# Substitutions in an antibody Fv against an HSR domain-containing protein

The target, an HSR domain-containing protein from Boreoeutheria: MFSLVQNKKISHEAFLNHFKQNKVEISNTITELFPFLESLRDCSLIMEESYNDSQEAHRNLIPVGKVVYNTLCCLEKNFGRSLLQVLFSRVHLKEYPDLIHLSKQRREKSREPA

The starting Fv: VH: QVQLQQSGADLVRPGASVKLSCTASGFTFKNYYLHWVKQRPEQGLEWIGRISSYNGNTKYAPKFQDKATLTADTSSNTAYLQLSSLTSEDTAVYYCGRPLGAKSWGQGTTLTVSS VL: DIVMTQSQKLMSTSVGDRVSITCKASQIVDDYVAWYQQKPGQSPKPLIYLADIKTTGVPDRFTGSGSGTDFTLTINNVQSDDLADYFCLQLDDDPNTFGAGTKLELK

Predicted complex (target, then binder):
């Protein structure tokens, strides 16, 4: 009998690798900082200081896509299912509908043969 | 004003290739996927595929994998659908568009394949 | 491929009526469903995305509902301008697939 821990580890690694490979495309799809930054802060995925730094970067003419990319790079360090749930939430899909085409990676990538 | 302007109607012979165009105005072309759809009266709407205008990555329906080639030129805000080895089954109206959000589809391009 | 089934091909109605157009997915697609209106000689016009979010400019009498496999487009107080073909589209899995359509016409 294979342990549930092994199945969760394989699924976690597959999702993390897919996220790493697609950070640029996700960042290109997120065209406004609101509600991206606010959702992450409200769910405690980024701290208030990180939120403020990201807003300041944009005020200093750093493009939205670069701010988002840098935020995703930081979130990668503590990657988990909660990040995917917030990133592909209905709030984000309403504002960034093309994220739908990136949301399938967790199901299709986790089913690829070893 | 957001618009997708498609190329005009075309009449082509079987076995030829054709390249249909879709030009965007009023939005930042590179941030979005563009989809292509085929419509025949008896067959309804069929999804051909989509392209990322940013990096050119494509996804095709299996039925169109060997028939269609999607490309994009960000400098001209134009996406292209190339159809190869044309047969009478390729006679249709072809739409480009964004299936989600506020933007409409292009006006459609009628392609007629006739000997 | 996910099959999107619109079981009624033709619906007859009267101005002022309430009509419901249904769409059933062959597997769970969550809420990744869109609805389109198409009038003769025109391109498809987006109405609803994410099952229930109205596209900008769509009249309030149009309402989307459902999740999972069963989806409904409801038109309250039907107007003559609403007489058209209506299609659902799933965006959960590739290839994205359309329903065959439901034509709405006057009695």
């Amino acid at each position: 009998m294979f342990s549930l821990v092994q199945n969760k580890k394989i699924s976690h690694e597959a999702f993390l690798n897919h996220f790493k490979q697609n950070k640029v495309e996700i960042s290109n799809t997120i065209t406004e900082l609101f509600p991206f930054l606010e959702s992450l802060r409200d769910c405690s995925l980024i701290m208030e200081e990180s939120y403020n730094d990201s807003q300041e970067a944009h005020r200093n003419l750093i493009p939205v896509g670069k701010v988002v990319y840098n935020t995703l790079c930081c979130l990668e360090k503590n990657f988990g299912r909660s990040l995917l749930q917030v990133l592909f939430s209905r709030v984000h899909l309403k504002e960034y509908p093309d994220l739908i085409h990136l949301s399938k990676q967790r199901r299709e990538k986790s089913r690829e043969p070893a | 004003q957001v618009q997708l302007q498609q190329s005009g109607a075309d009449l082509v012979r079987p076995g030829a290739s054709v390249k249909l165009s879709c030009t965007a105005s009023g939005f930042t072309f590179k941030n979005y996927y563009l989809h292509w759809v085929k419509q025949r009266p008896e067959q309804g709407l069929e999804w051909i595929g989509r392209i990322s205008s940013y990096n050119g990555n494509t996804k095709y329906a299996p039925k169109f994998q060997d028939k269609a080639t999607l490309t994009a030129d960000t400098s001209s805000n134009t996406a292209y659908l190339q159809l190869s080895s044309l047969t009478s089954e390729d006679t249709a109206v072809y739409y480009c568009g964004r299936p989600l959000g506020a933007k409409s589809w292009g006006q459609g391009t009628t392609l007629t394949v006739s000997s | 491929d996910i099959v999107m089934t619109q079981s009624q091909k033709l619906m007859s109605t009267s101005v002022g009526d309430r009509v419901s157009i249904t769409c059933k997915a062959s597997q769970i697609v969550d809420d990744y469903v869109a609805w389109y209106q198409q009038k003769p000689g025109q391109s498809p016009k987006p109405l609803i995305y994410l099952a229930d979010i109205k596209t900008t400019g769509v009249p309030d009498r149009f309402t989307g509902s459902g999740s999972g496999t069963d989806f409904t487009l409801t038109i309250n107080n039907v107007q003559s301008d609403d007489l058209a073909d209506y299609f659902c589209l799933q965006l959960d899995d590739d290839p994205n697939t359309f329903g065959a359509g439901t034509k709405l016409e006057l009695k």

The target site is mostly helical. Val24, Glu25 and Asn28 face the heavy chain, as do Asp98 and His101, while Arg90, Leu93, Lys94 and the loop residues Lys104 and Arg107 face the light chain.

Numbering is sequential along each chain. Binder residues are labelled heavy or light, and all others belong to the target. Each design is compared with the template, the best design so far. All structures and binding effects here are computed, not measured in a laboratory.

## Heavy Tyr54Phe + Pro99Leu

Q: Does heavy Tyr54Phe + Pro99Leu leave predicted affinity intact?

A: Predicted affinity actually increases, and this becomes the template. Heavy Phe54, in CDR-H2, rests against Val24 and Asn28 as tyrosine did, so the hydroxyl seems unnecessary. Neither residue at heavy 99, in CDR-H3, makes lasting target contact. Heavy Tyr33 gains packing against Glu25, and light Tyr32 against Lys104, but neither substitution can be credited alone.

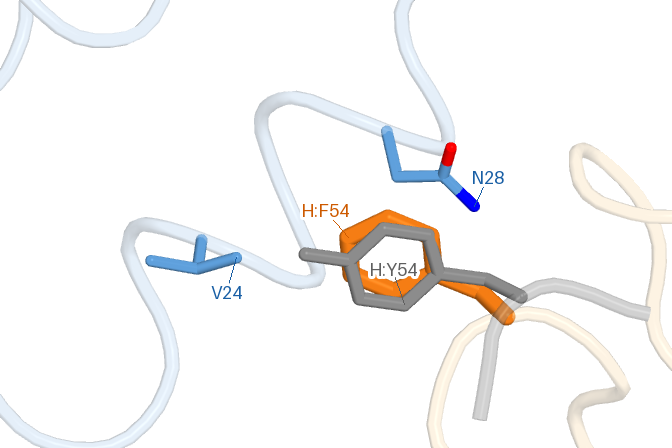
Heavy Tyr54Phe beside Val24 and Asn28, with the old side chain gray, the new one orange and target residues blue. Here and below, any dashes link polar atoms that lie close in one sampled model; the description keeps to bonds found in a majority of the models.

## Light Tyr32Trp

Q: Does light Tyr32Trp help or harm predicted binding?

A: It harms it greatly. Light Tyr32, in CDR-L1, lies against Leu93, Ile100 and Lys104. With tryptophan, the complex has no reliable modelled arrangement. The larger ring may be awkward here, though there are no contacts to confirm that.

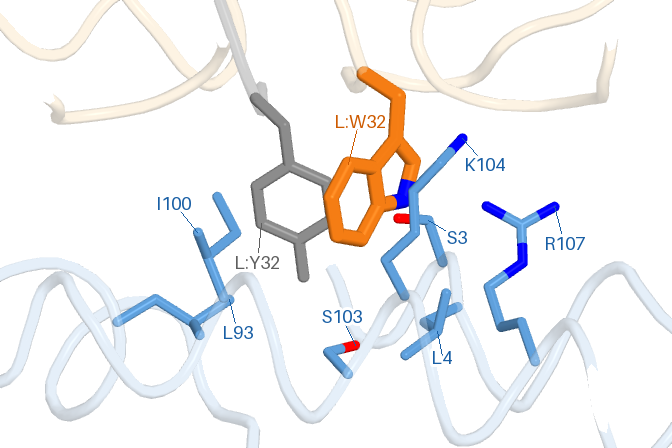
Light Tyr32Trp with target Leu93, Ile100, Lys104 and Arg107.

## Light Asp92Tyr + Asp93Thr

Q: After light Asp92Tyr + Asp93Thr, how does the design compare with the template?

A: It is predicted to bind far worse. In the template's CDR-L3, light Asp92 forms a salt bridge with Lys104, and light Asp93 grazes Arg107. The new design cannot be placed with confidence. Removing two negative charges beside a basic loop is a plausible cause, as is the added bulk.

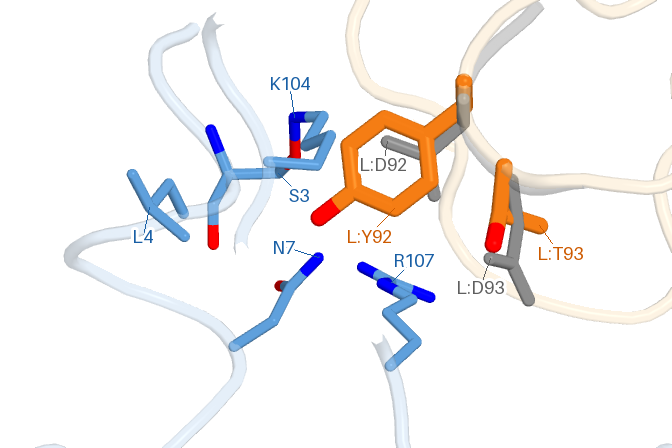
Light Asp92Tyr + Asp93Thr laid onto the template's pose, near target Lys104 and Arg107.

## Light Ile53Val

Q: Is predicted affinity preserved with light Ile53Val?

A: Yes, essentially, and the template stays. Valine at this CDR-L2 position leans on Lys94 just as isoleucine does, suggesting that the smaller branched side chain is enough.

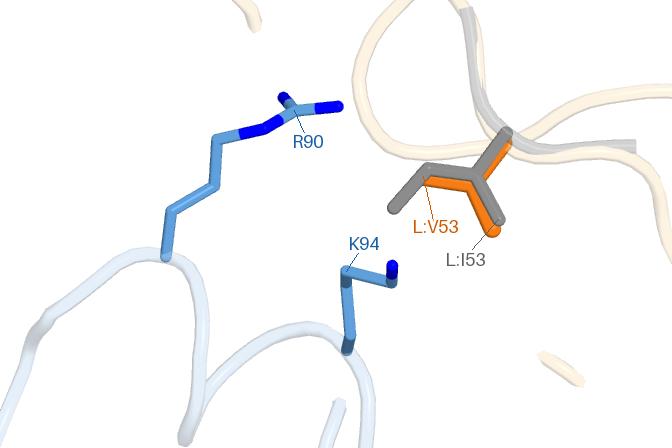
Light Ile53Val near target Arg90 and Lys94.

## Heavy Tyr33Phe + Gly101Lys

Q: Is heavy Tyr33Phe + Gly101Lys expected to help or harm binding?

A: Neither, really, so it is not kept. Heavy Phe33, in CDR-H1, loses tyrosine's hydrogen bond to Glu25 but retains its contacts with Asp98 and His101 and adds Leu102. Heavy Ser52 now hydrogen-bonds to Glu25. In CDR-H3, where glycine only brushed Pro97, heavy Lys101 packs against it and forms a salt bridge with Glu95. Gains and losses may cancel.

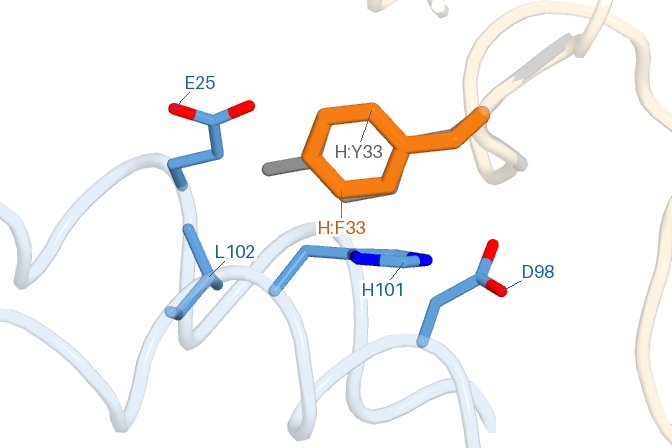
Heavy Tyr33Phe among target Glu25, Asp98, His101 and Leu102.

## Light Asp31Ala + Tyr32Trp

Q: How does light Asp31Ala + Tyr32Trp measure up to the template?

A: Its predicted binding is worse. Alanine gives up light Asp31's salt bridge with Arg90. Light Trp32 touches Leu93 and Ile100 but not Lys104. Tryptophan can therefore be accommodated, and this pair fares less badly than tryptophan alone, for reasons the contacts do not reveal.

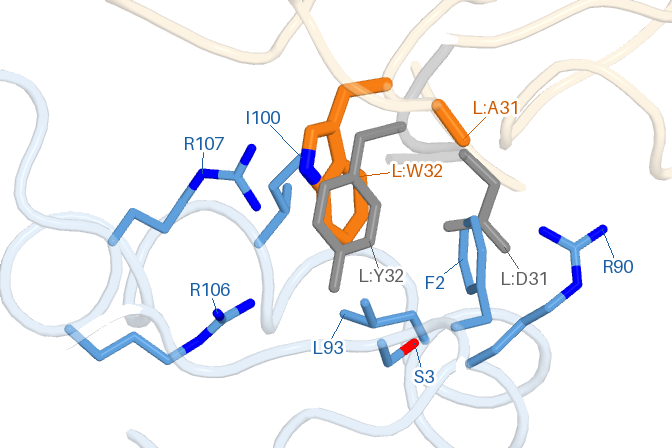
Light Asp31Ala + Tyr32Trp with target Arg90, Leu93 and Ile100.

## Light Tyr32Phe

Q: Does predicted affinity hold up under light Tyr32Phe?

A: Yes, it is about level, and the template is unchanged. Phenylalanine preserves the packing against Leu93 and Ile100. Contact with Lys104 disappears, as does light Asp92's salt bridge to that lysine, so neither seems essential. A single six-membered ring appears to suit this hydrophobic patch, with or without a hydroxyl.

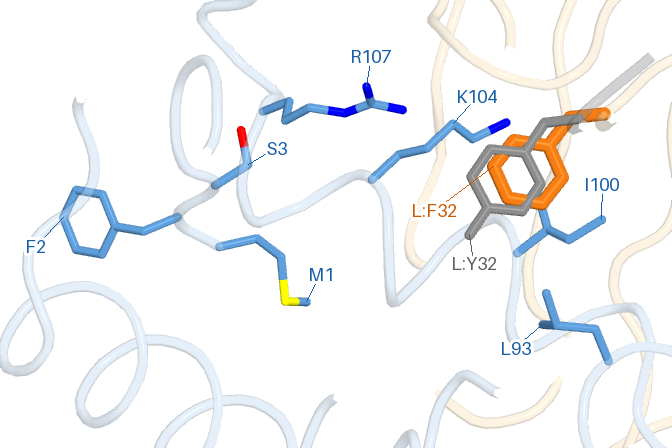
Light Tyr32Phe with target Leu93, Ile100 and Lys104.

## Heavy Tyr33Gly + light Asp52His

Q: Does heavy Tyr33Gly + light Asp52His aid or hurt modelled binding?

A: It hurts. Glycine removes the ring that lay against Glu25, Asp98 and His101, leaving a backbone hydrogen bond to Glu25. In CDR-L2, histidine loses light Asp52's salt bridge with Arg90. The binder shifts, and its contacts around Asn28 rearrange. Either substitution could contribute.

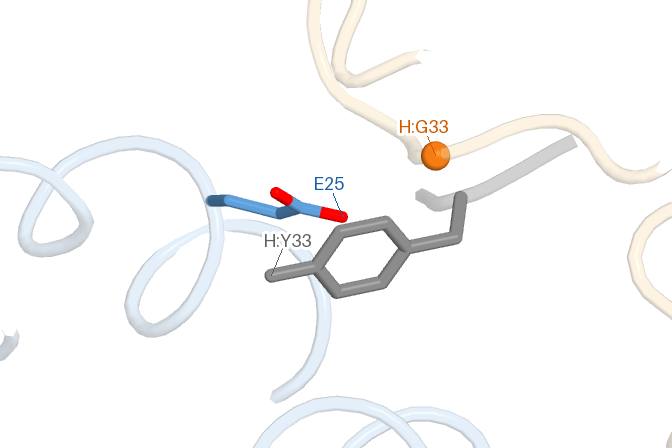
Heavy Tyr33Gly beside target Glu25, with the template laid onto the new pose.

## Light Asp93Glu

Q: With light Asp93Glu, where does the design stand against the template?

A: It is predicted to bind comparably and is not adopted. Aspartate only skims Arg107, and the longer glutamate finds no stable partner. With the charge conserved and so little contact at stake, a neutral result makes sense.

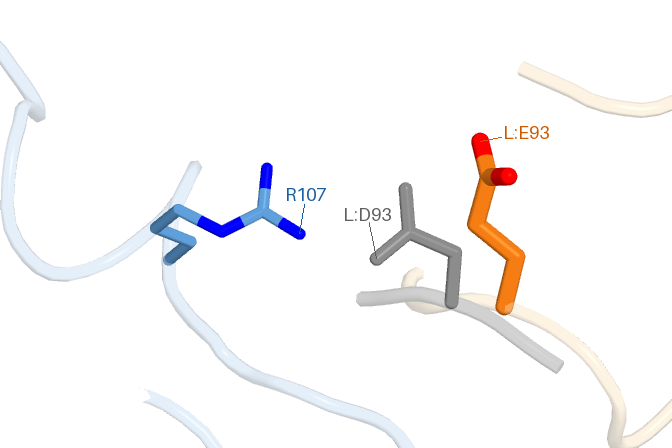
Light Asp93Glu near target Arg107.

## Heavy Tyr33Gln + light Tyr49Leu

Q: Does heavy Tyr33Gln + light Tyr49Leu leave computed affinity intact?

A: No, computed affinity drops sharply. Heavy Gln33 still contacts Asp98 and His101 but loses Glu25. In the framework, light Tyr49 hydrogen-bonds to the backbone of Lys94, whereas leucine has no donor on its side chain and makes no persistent contact. Both chains lose an aromatic contact, and their shares of the cost cannot be separated.

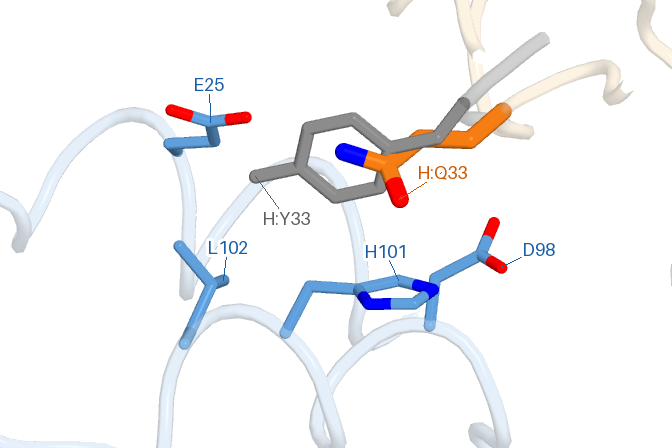
Heavy Tyr33Gln among target Glu25, Asp98, His101 and Leu102.

## Heavy Phe54Leu

Q: Plainly, does heavy Phe54Leu help or harm predicted binding?

A: Neither, and phenylalanine stays. Leucine keeps the contact with Asn28 and lets go of Val24. This position apparently does not require an aromatic ring.

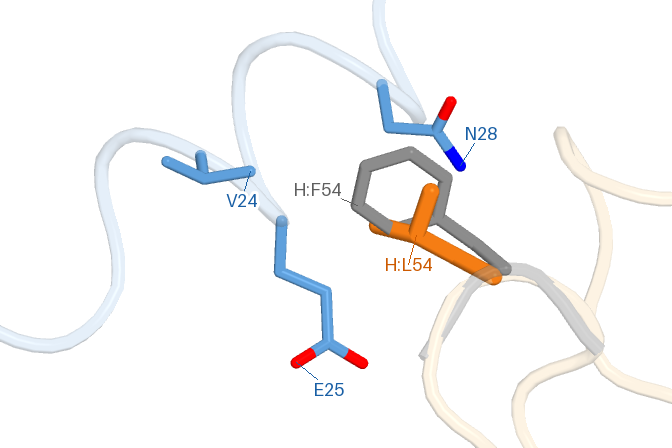
Heavy Phe54Leu near target Val24, Glu25 and Asn28.

## Heavy Tyr33Gly + light Ile28Tyr

Q: Following heavy Tyr33Gly + light Ile28Tyr, how does binding compare with the template's?

A: It is predicted to be much weaker. Heavy Gly33 retains only the backbone hydrogen bond to Asp98. In CDR-L1, light Tyr28 just reaches Arg111, where isoleucine had no regular contact. The binder moves in both glycine designs, which suggests that the missing ring helps seat it, although glycine is never tried alone.

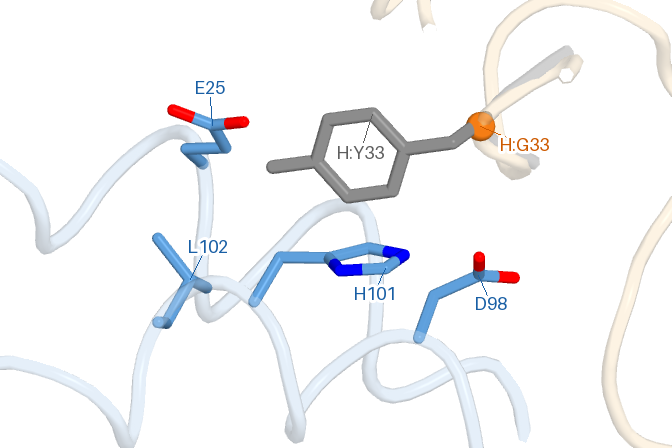
Heavy Tyr33Gly among target Glu25, Asp98, His101 and Leu102.

## Heavy Asn55Thr

Q: Is predicted affinity maintained with heavy Asn55Thr?

A: It actually rises, and this design becomes the template. Threonine, in CDR-H2, keeps asparagine's hydrogen bond to Glu25 and also packs against it, while heavy Asn57 gains packing there too. A hydroxyl and a methyl on one short side chain probably let it bond and fit snugly at once.

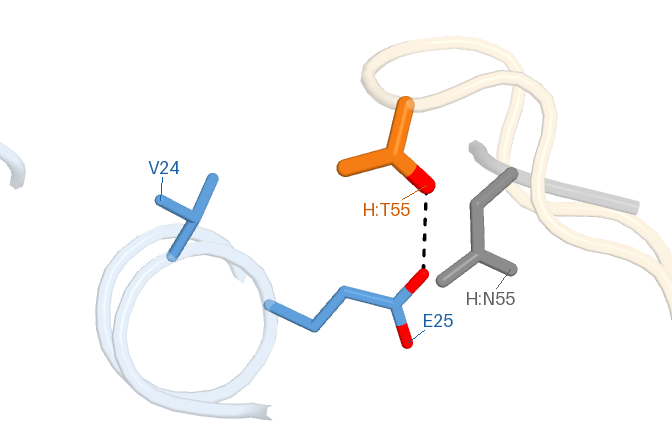
Heavy Asn55Thr beside target Val24 and Glu25.

## Heavy Thr55Lys

Q: Is heavy Thr55Lys a help or a harm to predicted binding?

A: A harm, so threonine stays. Despite its complementary charge, lysine forms no salt bridge with Glu25 and merely brushes Val24. Threonine's hydrogen bond and packing are lost, along with heavy Tyr33's packing against Glu25. Lysine is probably too long for a partner this close.

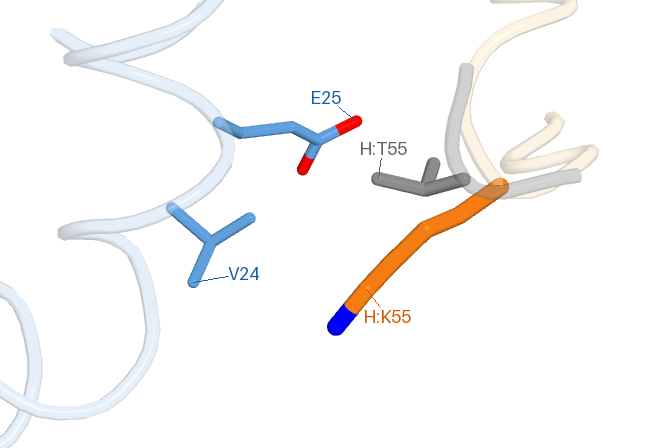
Heavy Thr55Lys beside target Val24 and Glu25.

## Light Asp52Ser

Q: How does the design carrying light Asp52Ser compare with the template?

A: Its predicted binding is similar, and aspartate is retained. Serine replaces the salt bridge to Arg90 with a hydrogen bond. A neutral polar partner seems sufficient, perhaps because light Asp31 still supplies negative charge nearby.

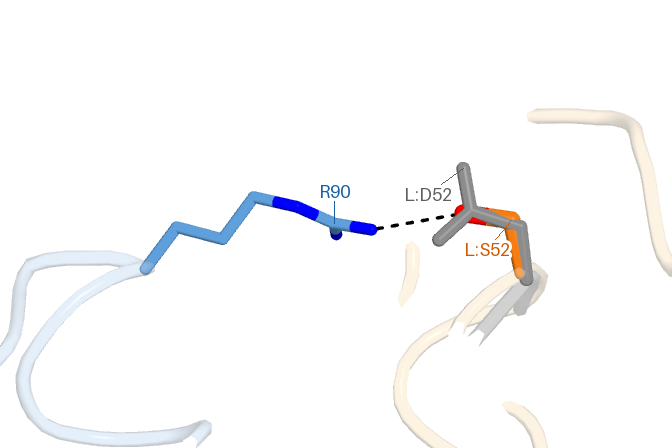
Light Asp52Ser beside target Arg90.

## The final design

The best design carries heavy Tyr54Phe + Asn55Thr + Pro99Leu. It has a confidently modelled interface and is predicted to bind far better than the starting Fv.

Its sequence: VH: QVQLQQSGADLVRPGASVKLSCTASGFTFKNYYLHWVKQRPEQGLEWIGRISSFTGNTKYAPKFQDKATLTADTSSNTAYLQLSSLTSEDTAVYYCGRLLGAKSWGQGTTLTVSS VL: DIVMTQSQKLMSTSVGDRVSITCKASQIVDDYVAWYQQKPGQSPKPLIYLADIKTTGVPDRFTGSGSGTDFTLTINNVQSDDLADYFCLQLDDDPNTFGAGTKLELK

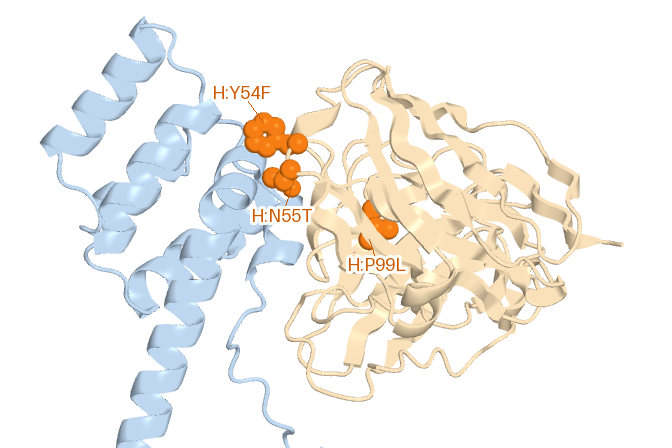
The final complex, with the target pale blue, the binder pale orange and side chains that differ from the start as orange spheres.

## What this target wants

Around Glu25, the predictions favor short, close-fitting hydrogen-bond partners. At heavy 55, threonine is preferred to asparagine, and lysine is best avoided. Heavy 54 accepts phenylalanine or leucine against Asn28. At heavy 33 they favor an aromatic ring over Asp98 and His101: designs with glycine or glutamine fare poorly, though each has a second substitution.

On the light chain, they favor tyrosine or phenylalanine at 32 against Leu93 and Ile100, and disfavor tryptophan. Beside Lys94, light 53 takes isoleucine or valine, and light Tyr49 is prudent to keep. Arg90 is served by light Asp31 together with aspartate or serine at light 52. Near Lys104 and Arg107, the predictions favor keeping CDR-L3 acidic, and argue against replacing light Asp92 and Asp93 together with tyrosine and threonine.